Side-chain substitutions in a minibinder against a PadR domain protein

The target is a transcription regulator PadR N-terminal domain-containing protein from Actinomycetes. Its binding site is mostly helical, mixing nonpolar and charged side chains, and is bordered by loops.

Target sequence, possibly a single domain of the protein: MQFVILGLLLSGPLSLYDLQKRFAAGISLFYSASSGSIQRALQHLAADGAVVVADADDSRRGRKVHAITDDGRQRWRAFMLAPIADGTDAETIVLAKVFLLGRLEAPEDRSAVVRGIRAHIDSSTGILRALADDVDARSAGLDDDARRVFTFQRATLDYGLRSHALLRQWIDEVGGQA

Starting design, a 63-residue minibinder: SNYTIIWIRRVQRKDGSRLLIILAVDEEGNYSIFIYEMDKNGDYTLIQKIFKDGELIEVKKLK

The binder lays a four-stranded sheet across the target's helical residues from S123 to R138 and from F150 to L157, reaching its loops at D86 and D143. All complexes here are computer models, and the binding outcomes are predicted from them, not measured. Each mutant is made from and compared with the baseline, the best design so far. Substitutions are always in the binder.

1. Under L23S, binding to the target is predicted to be worse. L23, on strand 2, rests against the target's L131, whereas the mutant cannot be placed reliably on the target. Small, polar serine is probably a poor replacement in this hydrophobic contact, and leucine stays.

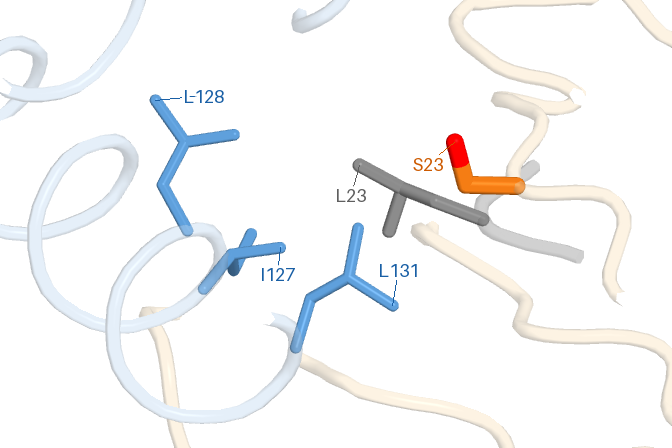
L23S, with the old side chain in gray, the new one in orange, and target residues I127, L128 and L131 in blue. The close-ups each come from a single predicted structure, whose polar contacts are dashed; the text counts only contacts that most of the models share.

2. K49H likely makes the design a looser binder than the baseline. K49, on strand 4, forms a salt bridge with the target's D134. The mutant's position is uncertain, but histidine is shorter and mostly neutral, so it presumably gives up that attraction. Lysine is kept.

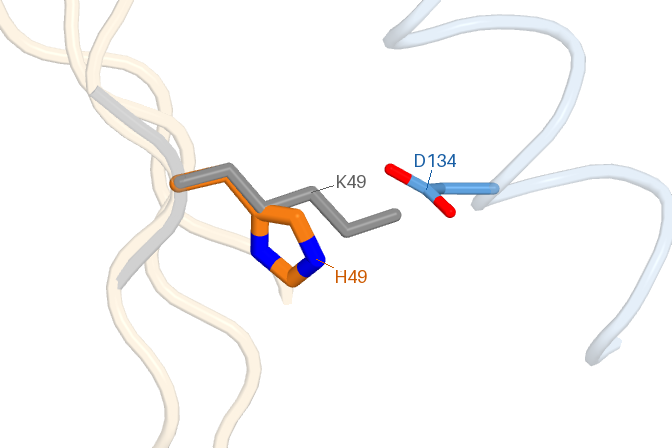
K49H overlaid on the baseline pose, beside target residue D134.

3. If Y31H/G54L is made, binding is likely to be poorer. Y31, on strand 3, lies against the target's D86 and I127, while the loop residue G54 hydrogen-bonds through its backbone to the target's S123. No dependable complex emerges, and this mutant cannot separate the effects of its substitutions. Neither is carried forward.

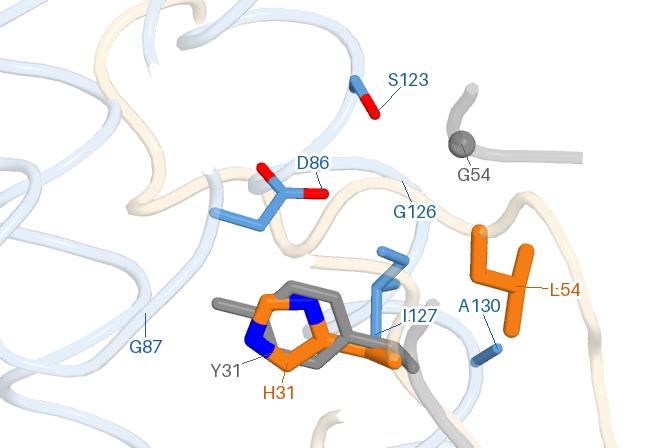
Y31H/G54L overlaid on the baseline pose, near target residues D86, S123 and I127.

4. Under I21R, predicted binding is worse. I21, on strand 2, makes a nonpolar contact with the target's V135. The model leaves arginine's contacts unresolved, but burying a long, charged side chain here would plausibly cost both space and favorable interactions with water. Isoleucine remains.

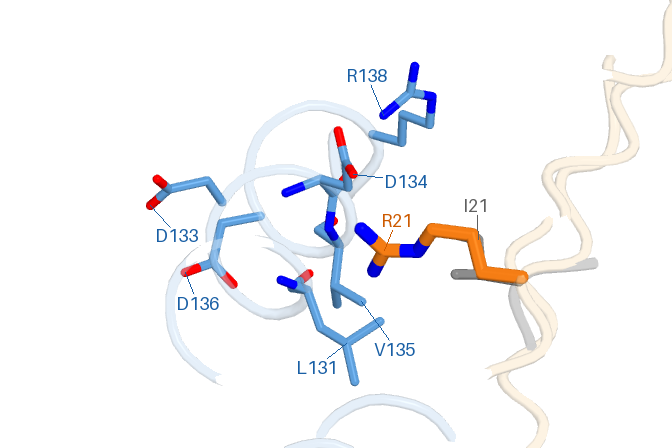
I21R overlaid on the baseline pose, with target residues L131, D134, V135 and R138.

5. W7F is predicted to loosen binding. W7, on strand 1, nestles among the target's L131, V135, Q153 and L157 and hydrogen-bonds to its T156. Phenylalanine has a smaller ring system and no side-chain hydrogen-bond donor. Either difference could matter, though the mutant gives no trustworthy structure to check. Tryptophan is retained.

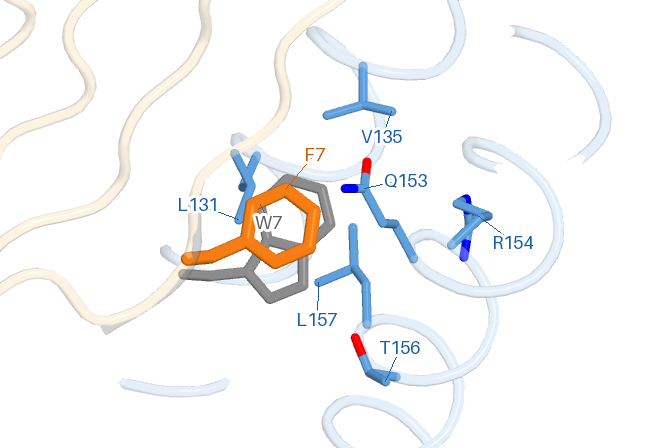
W7F among target residues L131, V135, Q153, T156 and L157.

6. If G54Q is made, binding is expected to be poorer. The baseline's loop makes its backbone hydrogen bond to the target's S123, but how the mutant sits is unclear. Glycine allows close approaches and backbone angles that other residues resist, and this loop may need that freedom. The substitution is dropped.

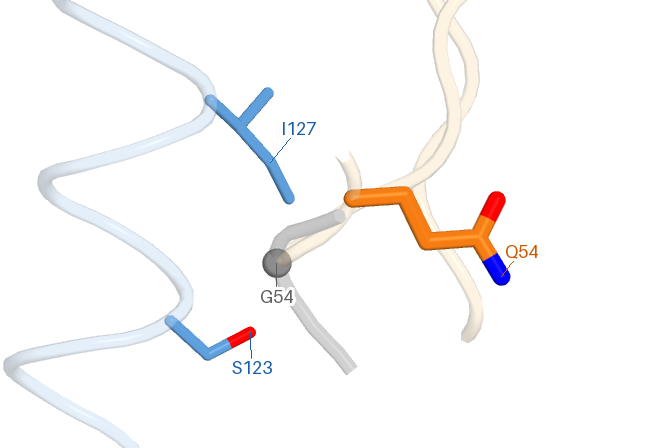
G54Q overlaid on the baseline pose, near target residues S123 and I127.

7. Under Y31N, predicted binding is essentially unaffected. Asparagine preserves tyrosine's contacts with the target's D86 and I127 and adds a hydrogen bond to D86. The aromatic ring therefore seems dispensable, and the new bond may merely replace one to water. With no clear gain, the baseline keeps Y31.

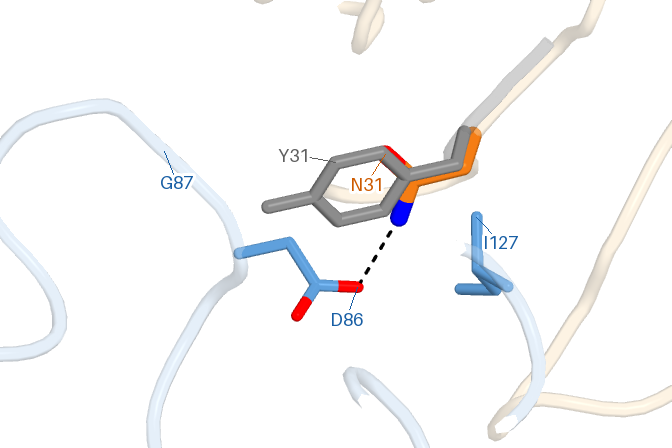
Y31N beside target residues D86, G87 and I127.

8. L23V likely makes a looser binder, and is set aside. Valine is hydrophobic like leucine, but shorter, and may not reach the target's L131; the modelled complex is too uncertain to tell. Taken with L23S, this suggests that the position needs length as well as nonpolar character.

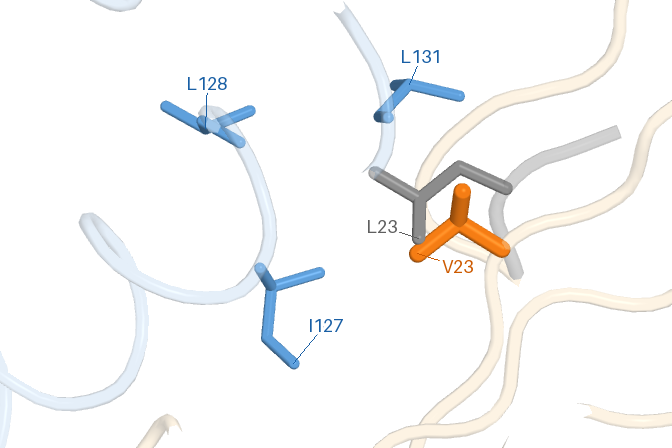
L23V facing target residues I127, L128 and L131.

9. If R13N is made, binding is likely to be better. On strand 1, arginine hydrogen-bonds to the backbone of the target's R138, whereas asparagine lies against the target's D143 and bonds to its backbone. The binder's neighboring K14 trades its packing against D143 for a backbone hydrogen bond, and gains packing and a salt bridge with the target's D145. The shorter side chain apparently lets this end of the strand fit the target's loop better. This mutant becomes the baseline.

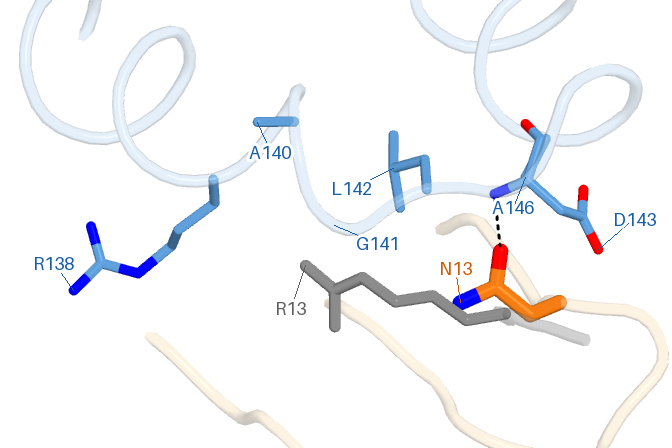
R13N with target residues R138, G141, L142 and D143.

10. Under V25N/G54T, binding is predicted to be far worse. V25, on strand 2, only grazes the target's D86, while G54 bonds to the target's S123. The mutant has no well-defined placement. Losing glycine is a plausible cause, given G54Q, but V25N may contribute too. Both are discarded.

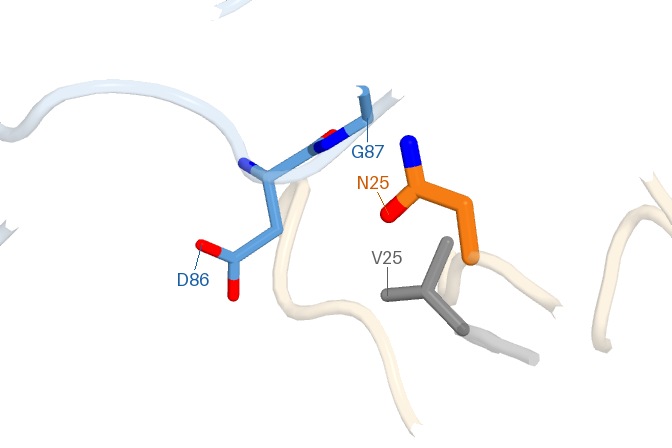
The V25N substitution overlaid on the baseline pose, near target residues D86 and G87.

11. E37M is expected to loosen binding. E37, on strand 3, forms a salt bridge with the target's R138, which methionine merely brushes. The side chains have similar reach, so the missing negative charge is the probable cause. Glutamate stays.

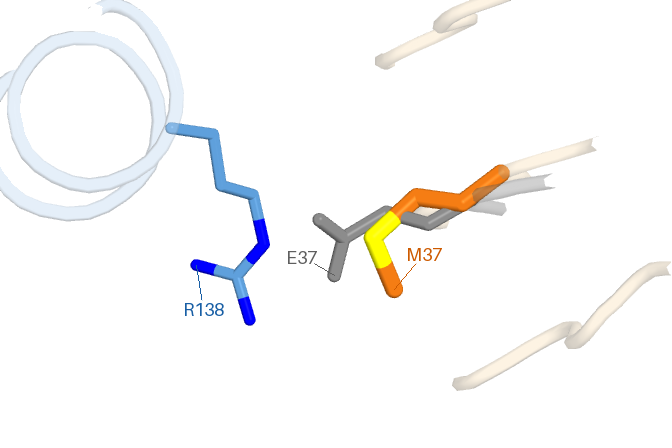
E37M beside target residue R138.

12. If K49N is made, binding is likely to be poorer. Asparagine still reaches the target's D134, but a hydrogen bond replaces the salt bridge. Along with K49H, this implies that polarity alone is insufficient and that lysine's positive charge matters. The baseline is unchanged.

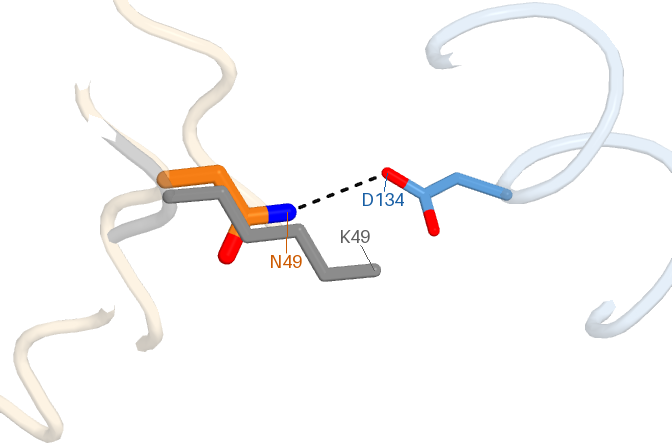
K49N beside target residue D134.

13. Under R10H/N13E, predicted binding is worse. On strand 1, R10's backbone hydrogen bond to the target's Q153 gives way to a faint contact, although the binder's W7 gains packing there. E13 touches the target's L142 but loses asparagine's bond to D143 and brings a negative charge close to that aspartate. The binder's K14 also loses its hold on the target's D145. Charge repulsion is a reasonable explanation, but neither substitution is tested alone, and neither is kept.

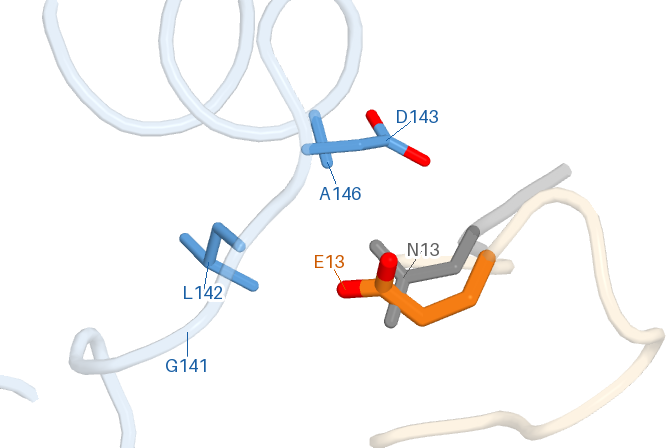
The N13E substitution with target residues G141, L142, D143 and A146.

14. I6L likely makes the binder neither tighter nor looser. I6, on strand 1, sits against the target's G87, while leucine only skims G87 and T88. Elsewhere, the binder's Y31 gains a hydrogen bond to the target's D86. These small shifts may offset each other or simply matter little. Isoleucine stays.

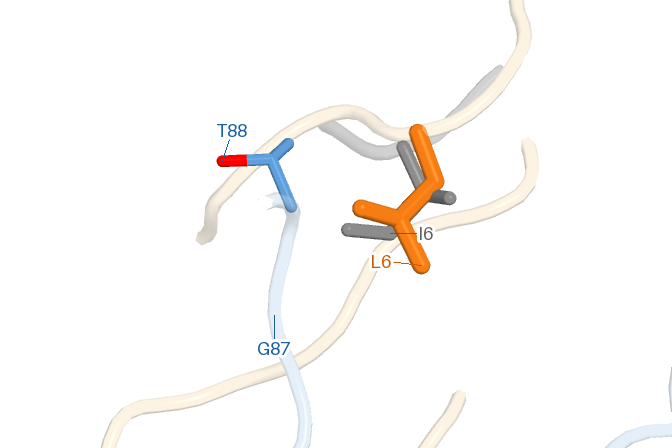
I6L near target residues G87 and T88.

15. If R10D is made, binding is likely to be better. Arginine's backbone hydrogen bond to the target's Q153 is replaced by light contact with its V149 and Q153. The binder's R9 gains packing against the target's V135, while K14 loses packing against the target's D145 but keeps the salt bridge. These contacts do not explain the gain. R10D joins R13N in the baseline.

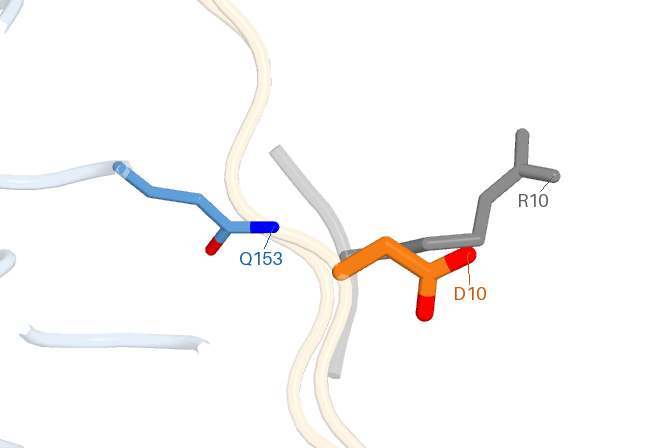
R10D beside target residue Q153.

16. Under R9L/Y31V, binding is predicted to be far better. R9, on strand 1, contacts the target's V135 and F150 and bonds to the backbone of V135; leucine instead settles against F150 and Q153. V31 maintains tyrosine's contacts with the target's D86 and I127 but loses a hydrogen bond to its G87 backbone. The binder's V11 also gains contact with the target's L142. Leucine may be easier to bury than arginine, and valine generally suits strands, but their contributions cannot be separated. Both enter the baseline.

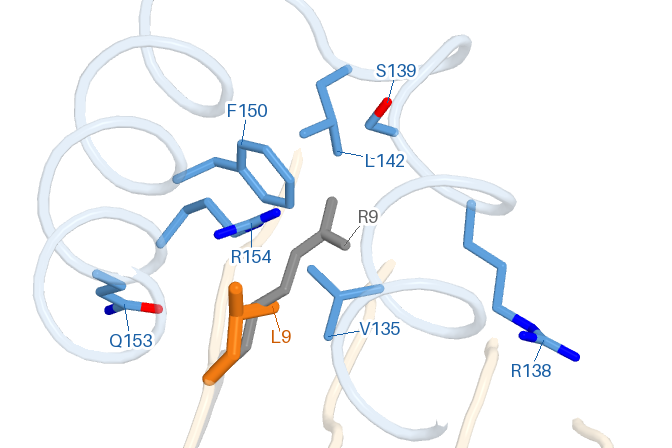
The R9L substitution among target residues V135, L142, F150 and Q153.

17. I21V is predicted to leave binding about as tight as the baseline's. Valine meets the target's V135 just as isoleucine does. Set against I21R, this suggests that the position tolerates a slightly smaller nonpolar side chain much more readily than a long, charged one. I21 is retained.

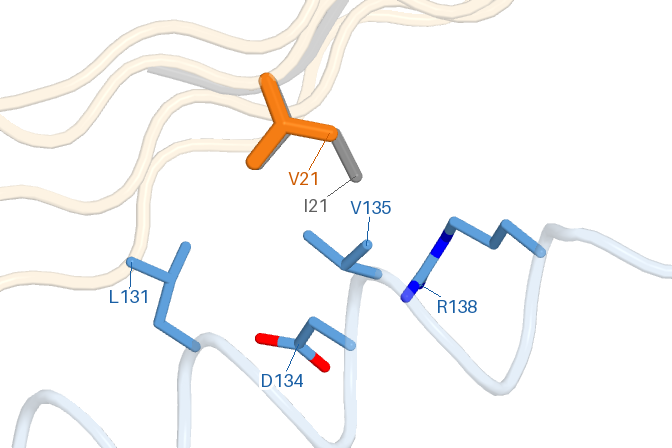
I21V with target residues L131, D134, V135 and R138.

18. If G54Y is made, binding is likely to be poorer. Tyrosine lies against the target's D86, H120 and S123 and hydrogen-bonds to its H120 and I84 backbone. However, glycine's backbone bond to S123 disappears, and the binder's F51 loses contact with the target's A130. The added contacts apparently do not make up for disturbing the fit of the loop, so glycine stays.

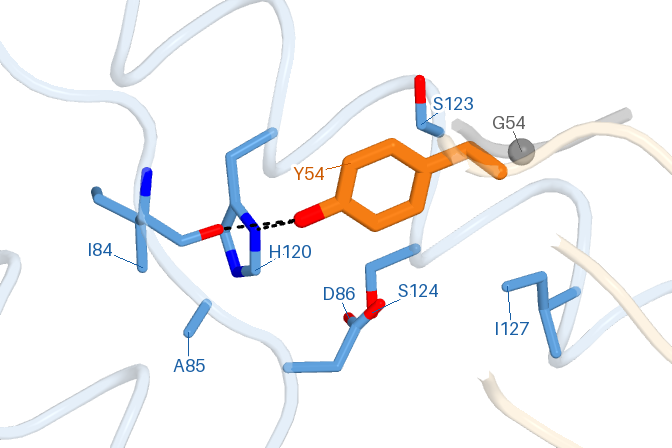
G54Y among target residues I84, D86, H120 and S123.

The best design overall carries R9L/R10D/R13N/Y31V. It is predicted to bind far better than the start, and its interface is modelled with confidence.

Final sequence: SNYTIIWILDVQNKDGSRLLIILAVDEEGNVSIFIYEMDKNGDYTLIQKIFKDGELIEVKKLK

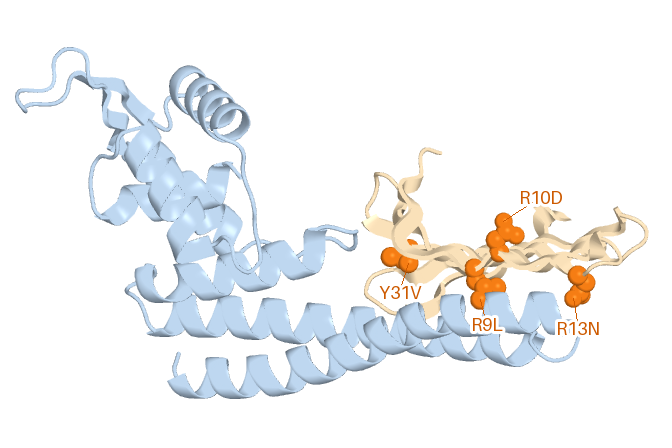
The final complex, with the target in pale blue, the binder in pale orange, and the side chains of R9L/R10D/R13N/Y31V as orange spheres.

The predictions favor a binder that covers the target's helices with a hydrophobic sheet. Around the target's L131 and V135, that means tryptophan at binder position 7, which also bonds to the target's T156, leucine at 23, and isoleucine or valine at 21. Leucine at 9, facing the target's F150, and valine at 31, facing its I127, are favored as a pair. The binder's V11, L19, I33, I35 and F51 extend the modelled packing, though none is varied here.

Around this core, the predictions favor matched charges: lysine at 49 for the target's D134 and glutamate at 37 for its R138. Asparagine at 13 suits the backbone of the target's G141 and D143, with the binder's K14 pairing with D145 nearby. Aspartate is preferred to arginine at 10, for unclear reasons, and glycine is preferred at 54, beside the target's S123.

The changes to avoid are shrinking the side chains at 7 or 23, putting arginine at 21, removing the charge at 37 or 49, adding a side chain at 54 and, less certainly, placing an acidic residue at 13 next to the target's D143.